User: The target is bacterial translation initiation factor IF-3.

Target sequence: MDLVEIAPQAKPPVCKIIDFGKFKYEQQKREKIQRKNQIVSVLKEIRFHPNTDVHDFEFKTKHAINFLEEGNKVKATVMFKGREMAYTGQGKDLLNRFIERTEEIAKVETPIKLEGRNMSVILVPISKKGKKQKK

Starting minibinder: GPPPPSSPAALREARELVEWAKRMLEPPKGFSPEDVLEDISLLAEQGGPDTRAGARIAKRIVERLVQ

Predicted starting complex, target first:
Amino acid sequence: MDLVEIAPQAKPPVCKIIDFGKFKYEQQKREKIQRKNQIVSVLKEIRFHPNTDVHDFEFKTKHAINFLEEGNKVKATVMFKGREMAYTGQGKDLLNRFIERTEEIAKVETPIKLEGRNMSVILVPISKKGKKQKK
Amino acid sequence: GPPPPSSPAALREARELVEWAKRMLEPPKGFSPEDVLEDISLLAEQGGPDTRAGARIAKRIVERLVQ
């Protein structure tokens, strides 16, 4: 009697083996899902200049929107050089427009602040639950 | 040989980025080539596939423009 003659009619024994394989497969699947659920968003950076015109603004904002839609945070920075520090109001206006332009998909994590020669804001994607209205 | 054909979106990104860079380099803005190229490099590092491909193309073009 050799191993070769273990040709079973054994659908019932196969069910037992299938249950073990299913358990092992499900365990591996659960572990993989847990690792995916720990995905950390990355901070992306977009730089503006104080003299950004509408075309430059739209160009940079389009890329920022893509970053936000991918689940990443965005740091938008206005860099001032030399005497441009007299025009920080322009930088603040630009960042306010950026915030308004992205308000449906992102919210402010870090408010606009000036640190040295850089004025920046950090946005995070909104985790939409679908329904905002309970009425 | 040449890289795989870029998507239409990647080519559009490249064209738009070159036009943007030209605007930034021209008076009265007159931004330094280094600043402009750094902004392009940020997109080439951070963007999705089409944006990275477009930014790489644009970087080569702008580097030749500022030589």
């Amino acid at each position: 009697m050799d191993l070769v003659e273990i040709a079973p009619q054994a659908k019932p024994p196969v069910c037992k083996i299938i249950d073990f394989g299913k358990f092992k497969y499900e365990q591996q699947k659960r572990e993989k899902i847990q690792r995916k659920n720990q995905i950390v968003s990355v901070l992306k950076e977009i730089r503006f200049h104080p003299n950004t015109d509408v075309h430059d603004f739209e160009f940079k904002t389009k890329h920022a929107i893509n970053f936000l839609e991918e689940g990443n945070k965005v740091k938008a920075t206005v860099m001032f050089k030399g005497r441009e520090m007299a025009y920080t109001g322009q930088g603040k206006d630009l960042l306010n427009r950026f915030i308004e332009r992205t308000e449906e998909i992102a919210k402010v994590e870090t408010p606009i602040k000036l640190e040295g020669r850089n004025m920046s804001v950090i946005l995070v994607p909104i985790s939409k639950k679908g329904k905002k209205q309970k009425k | 040989g040449p890289p795989p054909p870029s998507s239409p979106a990647a080519l559009r990104e490249a064209r738009e980025l070159v036009e943007w860079a030209k605007r930034m380099l021209e008076p009265p803005k007159g931004f330094s080539p280094e600043d402009v190229l750094e902004d392009i490099s940020l997109l080439a590092e951070q963007g999705g596939p089409d944006t990275r491909a477009g930014a790489r193309i644009a970087k080569r073009i702008v580097e030749r423009l500022v030589q």

Expert: All structures and binding effects described here come from computational prediction rather than measurement.

User: What does K29Y do in the binder's loop?

Expert: The modelled interface deteriorates. K29 hydrogen-bonds to the backbone of target N51, whereas tyrosine rests against N51 and D53 and hydrogen-bonds to D53. Losing the positive charge near an acidic patch may cost more than the ring adds.

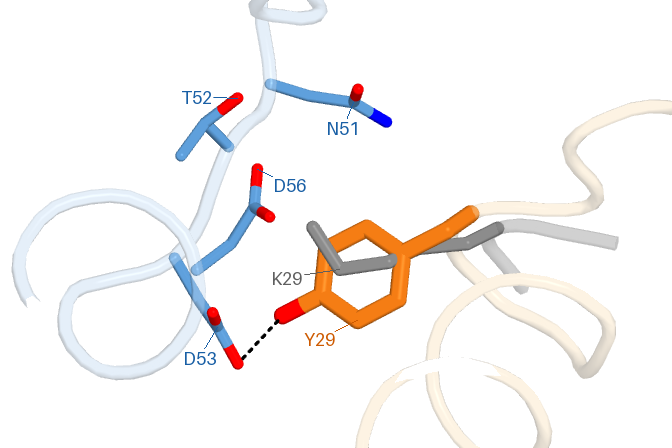
K29Y near target N51, T52, D53 and D56, with the old side chain gray, the new one orange and target residues blue. Dashes in these pictures mark polar contacts in a single prediction; the description keeps to bonds found in a majority of the models.

User: And K29F?

Expert: Here too the modelled interface deteriorates. Phenylalanine gives up the hydrogen bond to target N51 and simply lies against D53. Neither ring seems to replace a flexible, charged lysine, so the starting design remains the incumbent.

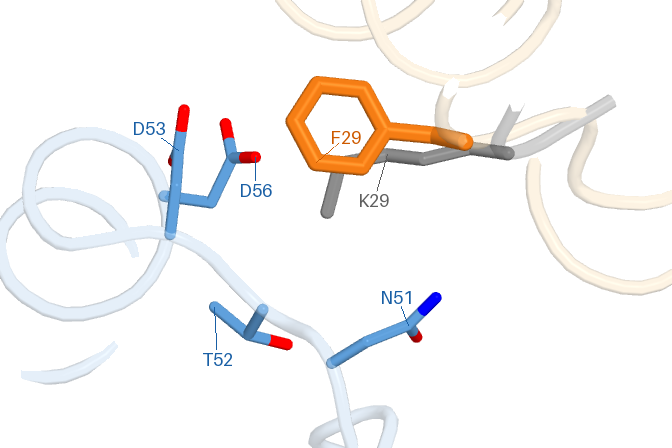
K29F beside target N51, T52, D53 and D56.

User: How does Q46Y fare in the second helix?

Expert: The modelled interface deteriorates sharply. Q46 lies against target K44 and F67 and makes hydrogen bonds involving the backbone at K44 and E45, on a target strand. The tyrosine candidate has no reliable predicted placement. A rigid ring probably cannot reproduce glutamine's bonding there.

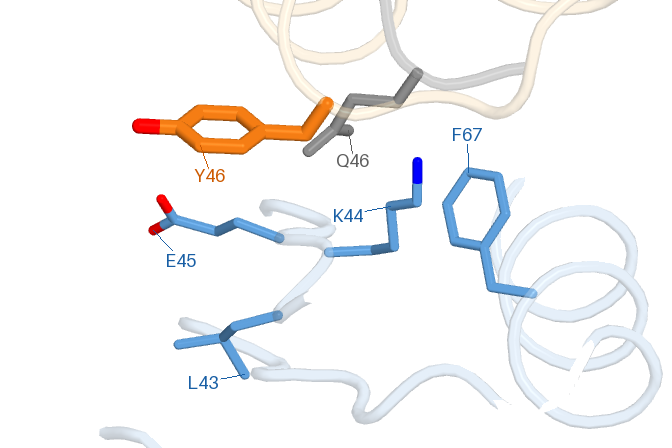
Q46Y with target L43, K44, E45 and F67.

User: What about D39T, in the same helix?

Expert: The modelled interface improves, and this candidate becomes the incumbent. D39 forms salt bridges with target R47 and K60 and a hydrogen bond to H49, while threonine just nestles against K60. Elsewhere, binder K29 trades its bond to target N51 for a salt bridge with D53, and binder W20 loses contact with K60.

The contacts alone do not explain the gain. Possibly a small neutral side chain is easier to bury here than a carboxylate, which must shed tightly held water.

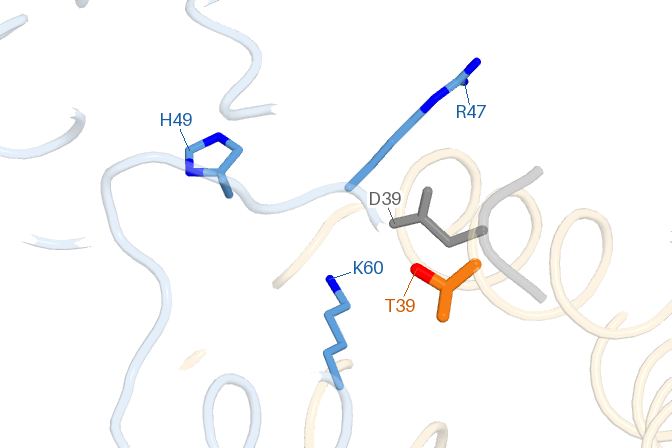
D39T among target R47, H49 and K60.

User: With T39 in place, what does D35L do?

Expert: It makes the modelled interface deteriorate severely. D35, in the binder's second helix, forms a salt bridge with K81 in a target loop. Leucine cannot pair with that charge, which may be why no dependable binding arrangement emerges.

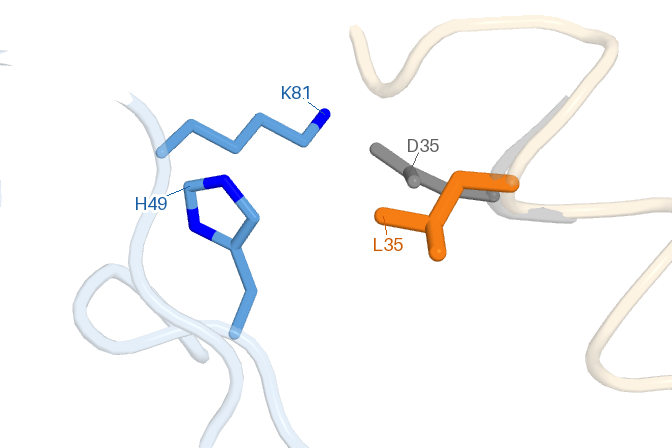
D35L laid onto the earlier design's pose, with target H49 and K81.

User: What happens with F31Y in the loop?

Expert: This mutation improves the modelled interface. F31 only grazes target N51, T52 and D56. Tyrosine settles against D53 and D56, hydrogen-bonding to D56 and to the backbone of D53. The only chemical addition is a hydroxyl, which can both donate and accept hydrogen bonds and seems to anchor a loosely held ring. The incumbent now carries T39 and Y31.

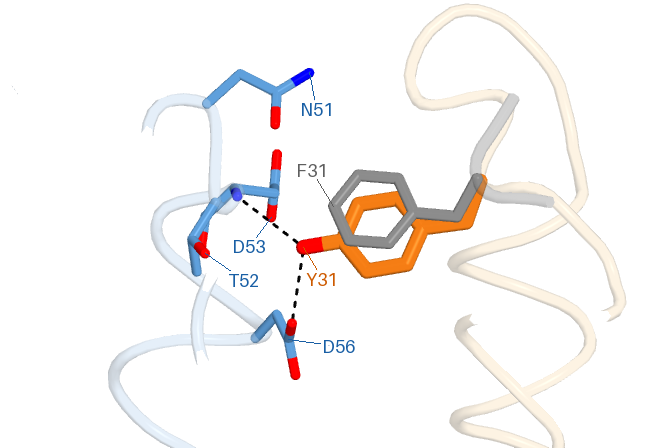
F31Y beside target N51, T52, D53 and D56.

User: How does D35E compare?

Expert: The modelled interface deteriorates. In this incumbent, D35 touches and hydrogen-bonds to target H49 as well as pairing with K81. Glutamate keeps the salt bridge but loses H49. Together with the leucine result, this suggests that both charge and short reach matter.

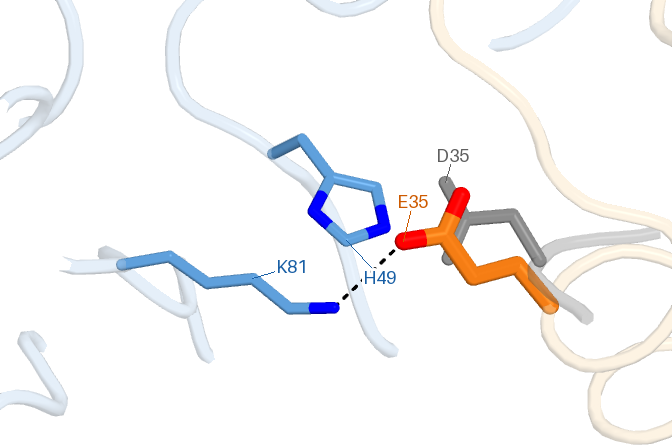
D35E with target H49 and K81.

User: What does L17P do in the first helix?

Expert: The modelled interface deteriorates drastically. L17 makes hydrophobic contact with F59 on a target helix, and the proline candidate cannot be placed reliably. Proline lacks leucine's reach and the backbone NH that a helix needs, so it probably disturbs both the contact and the binder's fold.

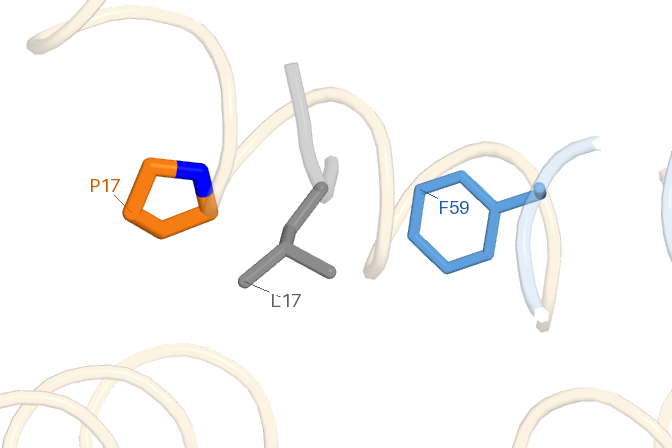
L17P laid onto the earlier design's pose, with target F59.

User: And T39L?

Expert: With leucine, the modelled interface deteriorates steeply. T39 sits against target K60, while the L39 candidate has no trustworthy pose. Since threonine outperforms both aspartate and leucine, the site seems to suit something compact and neutral but still polar.

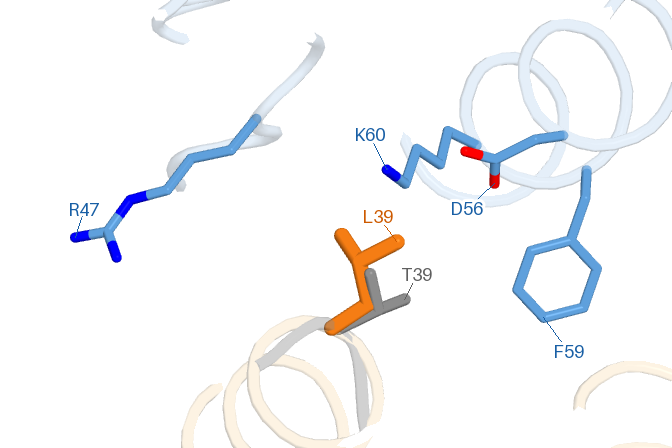
T39L laid onto the earlier design's pose, with target R47, D56, F59 and K60.

User: What is the effect of Q46E?

Expert: A large deterioration of the modelled interface. Q46 rests on target K44 and keeps its backbone-linked hydrogen bonds at K44 and E45, but glutamate leaves the binder's placement uncertain. Although similar in shape, it lacks the amide's hydrogen-bond donor and brings a negative charge near E45. Either could be responsible.

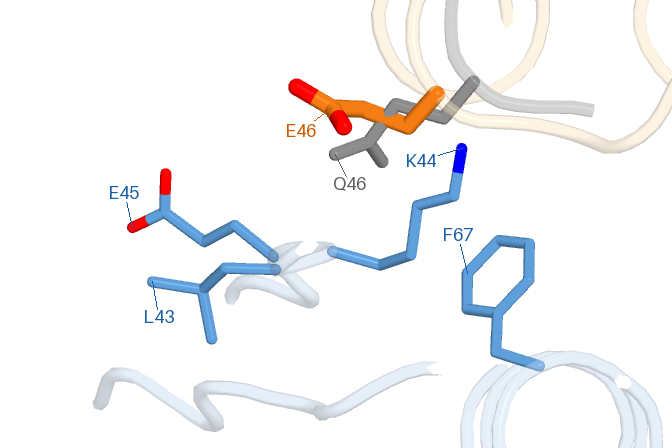
Q46E with target L43, K44, E45 and F67.

User: What does K29Y do now that the incumbent has T39 and Y31?

Expert: The modelled interface deteriorates, this time heavily. K29 now lies against target D53 and forms a salt bridge with it. Tyrosine touches D53 and H55 but cannot supply that bridge, and binder D35 also stops resting against target H49. The mutation may cost more here because lysine has a charged partner to lose.

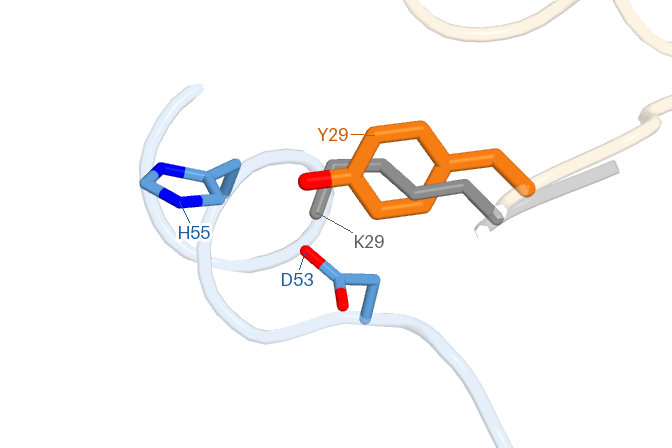
K29Y beside target D53 and H55.

User: How about E38Y in the second helix?

Expert: That candidate's modelled interface deteriorates greatly. E38 lies along R47, on a target strand, and forms a salt bridge with it. No reliable pose is found with tyrosine. Aromatic rings can stack on arginine, but here that apparently cannot replace the charge pairing.

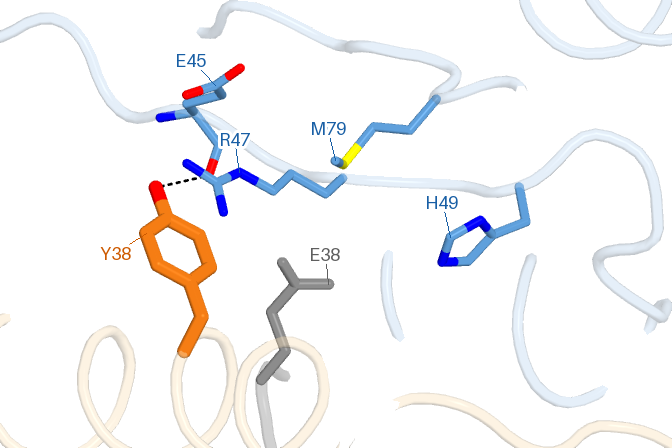
E38Y with target E45, R47, H49 and M79.

User: What does L42I change, one helical turn along?

Expert: The modelled interface deteriorates. Both leucine and isoleucine sit against target R47, so the contacts do not explain the difference. Isoleucine branches closer to the backbone, which may suit the helix or the local fit less well.

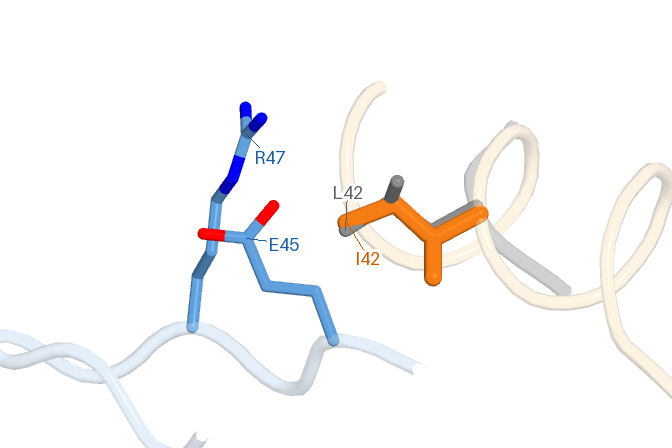
L42I beside target E45 and R47.

User: And Q46D?

Expert: The modelled interface deteriorates sharply. Glutamine's contacts with target K44 and E45 give way to a complex with no dependable arrangement. Aspartate is shorter and, like glutamate, has no side-chain donor. The results with tyrosine and both acids suggest that this strand favors a long, neutral amide.

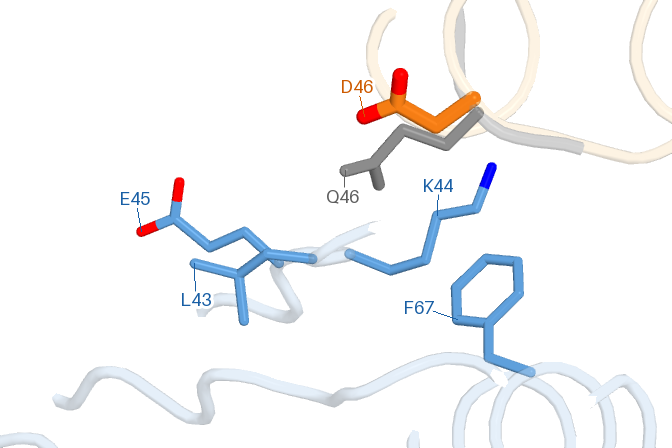
Q46D laid onto the earlier design's pose, with target L43, K44, E45 and F67.

User: What comes of Y31W?

Expert: The modelled interface deteriorates severely. Y31 both contacts and hydrogen-bonds to target D53 and D56, whereas the tryptophan candidate cannot be positioned with confidence. Its ring is larger and its donor sits elsewhere. Since phenylalanine also trails tyrosine, the hydroxyl's placement probably matters more than aromatic surface.

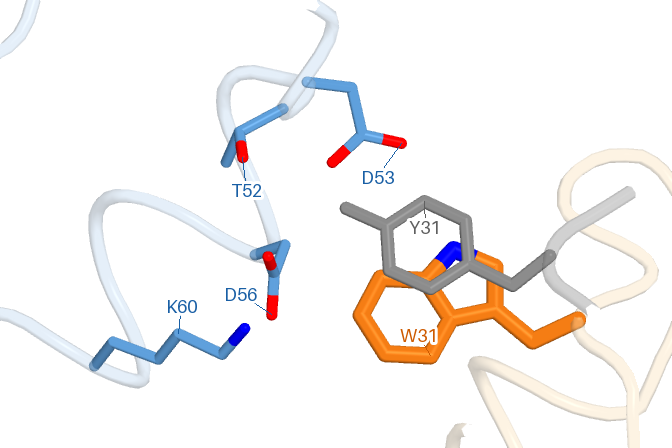
Y31W with target T52, D53, D56 and K60.

User: How does E38V fare?

Expert: Valine makes the modelled interface deteriorate greatly, and the pose becomes unreliable. It is too short to lie along target R47 as glutamate does, and it cannot form the salt bridge. A small and a large neutral replacement both suffer, pointing to the lost charge as a likely shared cause.

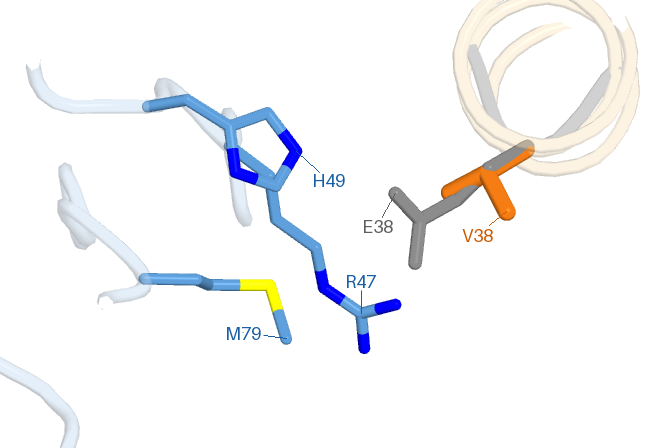
E38V laid onto the earlier design's pose, with target R47, H49 and M79.

User: What about R23L in the first helix?

Expert: The modelled interface improves, making this the new incumbent. R23 pairs with target D53 in the starting design, but by this stage it only leans on H55. Leucine keeps that contact, while binder M24 gains contact with H55 and binder T39 gains a hydrogen bond to target K60. A shorter, helix-friendly hydrophobic side chain may let the surfaces settle together better than an unpaired arginine does.

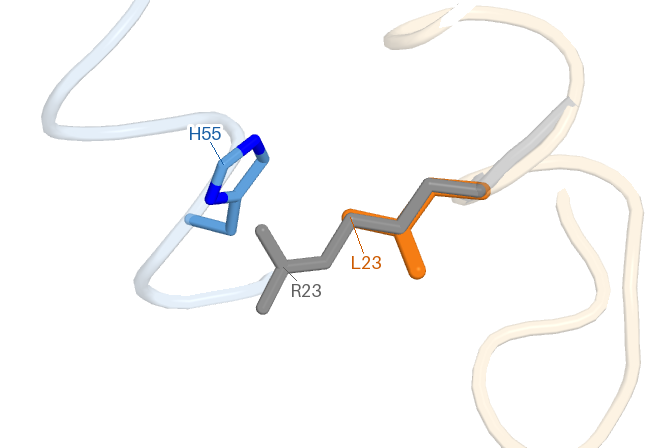
R23L beside target H55.

User: Which design is best overall?

Expert: The one combining D39T, F31Y and R23L. Its modelled interface improves greatly over the start and is predicted with confidence.

Final sequence: GPPPPSSPAALREARELVEWAKLMLEPPKGYSPEDVLETISLLAEQGGPDTRAGARIAKRIVERLVQ

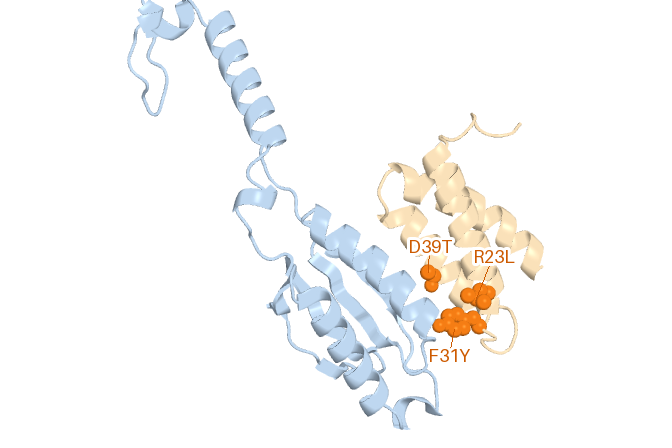
The whole final complex, with the target pale blue, the binder pale orange and side chains that differ from the start as orange spheres.

User: What does this target want from a binder?

Expert: The predictions favor hydrophobic side chains against the target's helix. Binder L17, W20 and L43 cover target F59, with W20 also hydrogen-bonding to D56 and L43 reaching H63. Binder L23 and M24 cover target H55. Of these positions, only 17 and 23 are probed by mutation, so the others' roles rest on modelled contacts.

In the binder's loop, the predictions favor positively charged K29 opposite target D53, and the hydroxyl-bearing ring of Y31 at D53 and D56. In the second helix, they favor short, acidic D35 for target H49 and K81, acidic E38 and hydrophobic L42 along R47, compact, polar T39 at K60, and the neutral amide of Q46 at K44 and E45.

They disfavor proline at binder position 17, aromatics at 29, phenylalanine or tryptophan at 31, glutamate or leucine at 35, and tyrosine or valine at 38. The same goes for aspartate or leucine at 39, isoleucine at 42, and acids or tyrosine at 46. Charge pairing appears valuable at 29, 35 and 38, while neutral side chains give better predicted binding at 23, 39 and 46.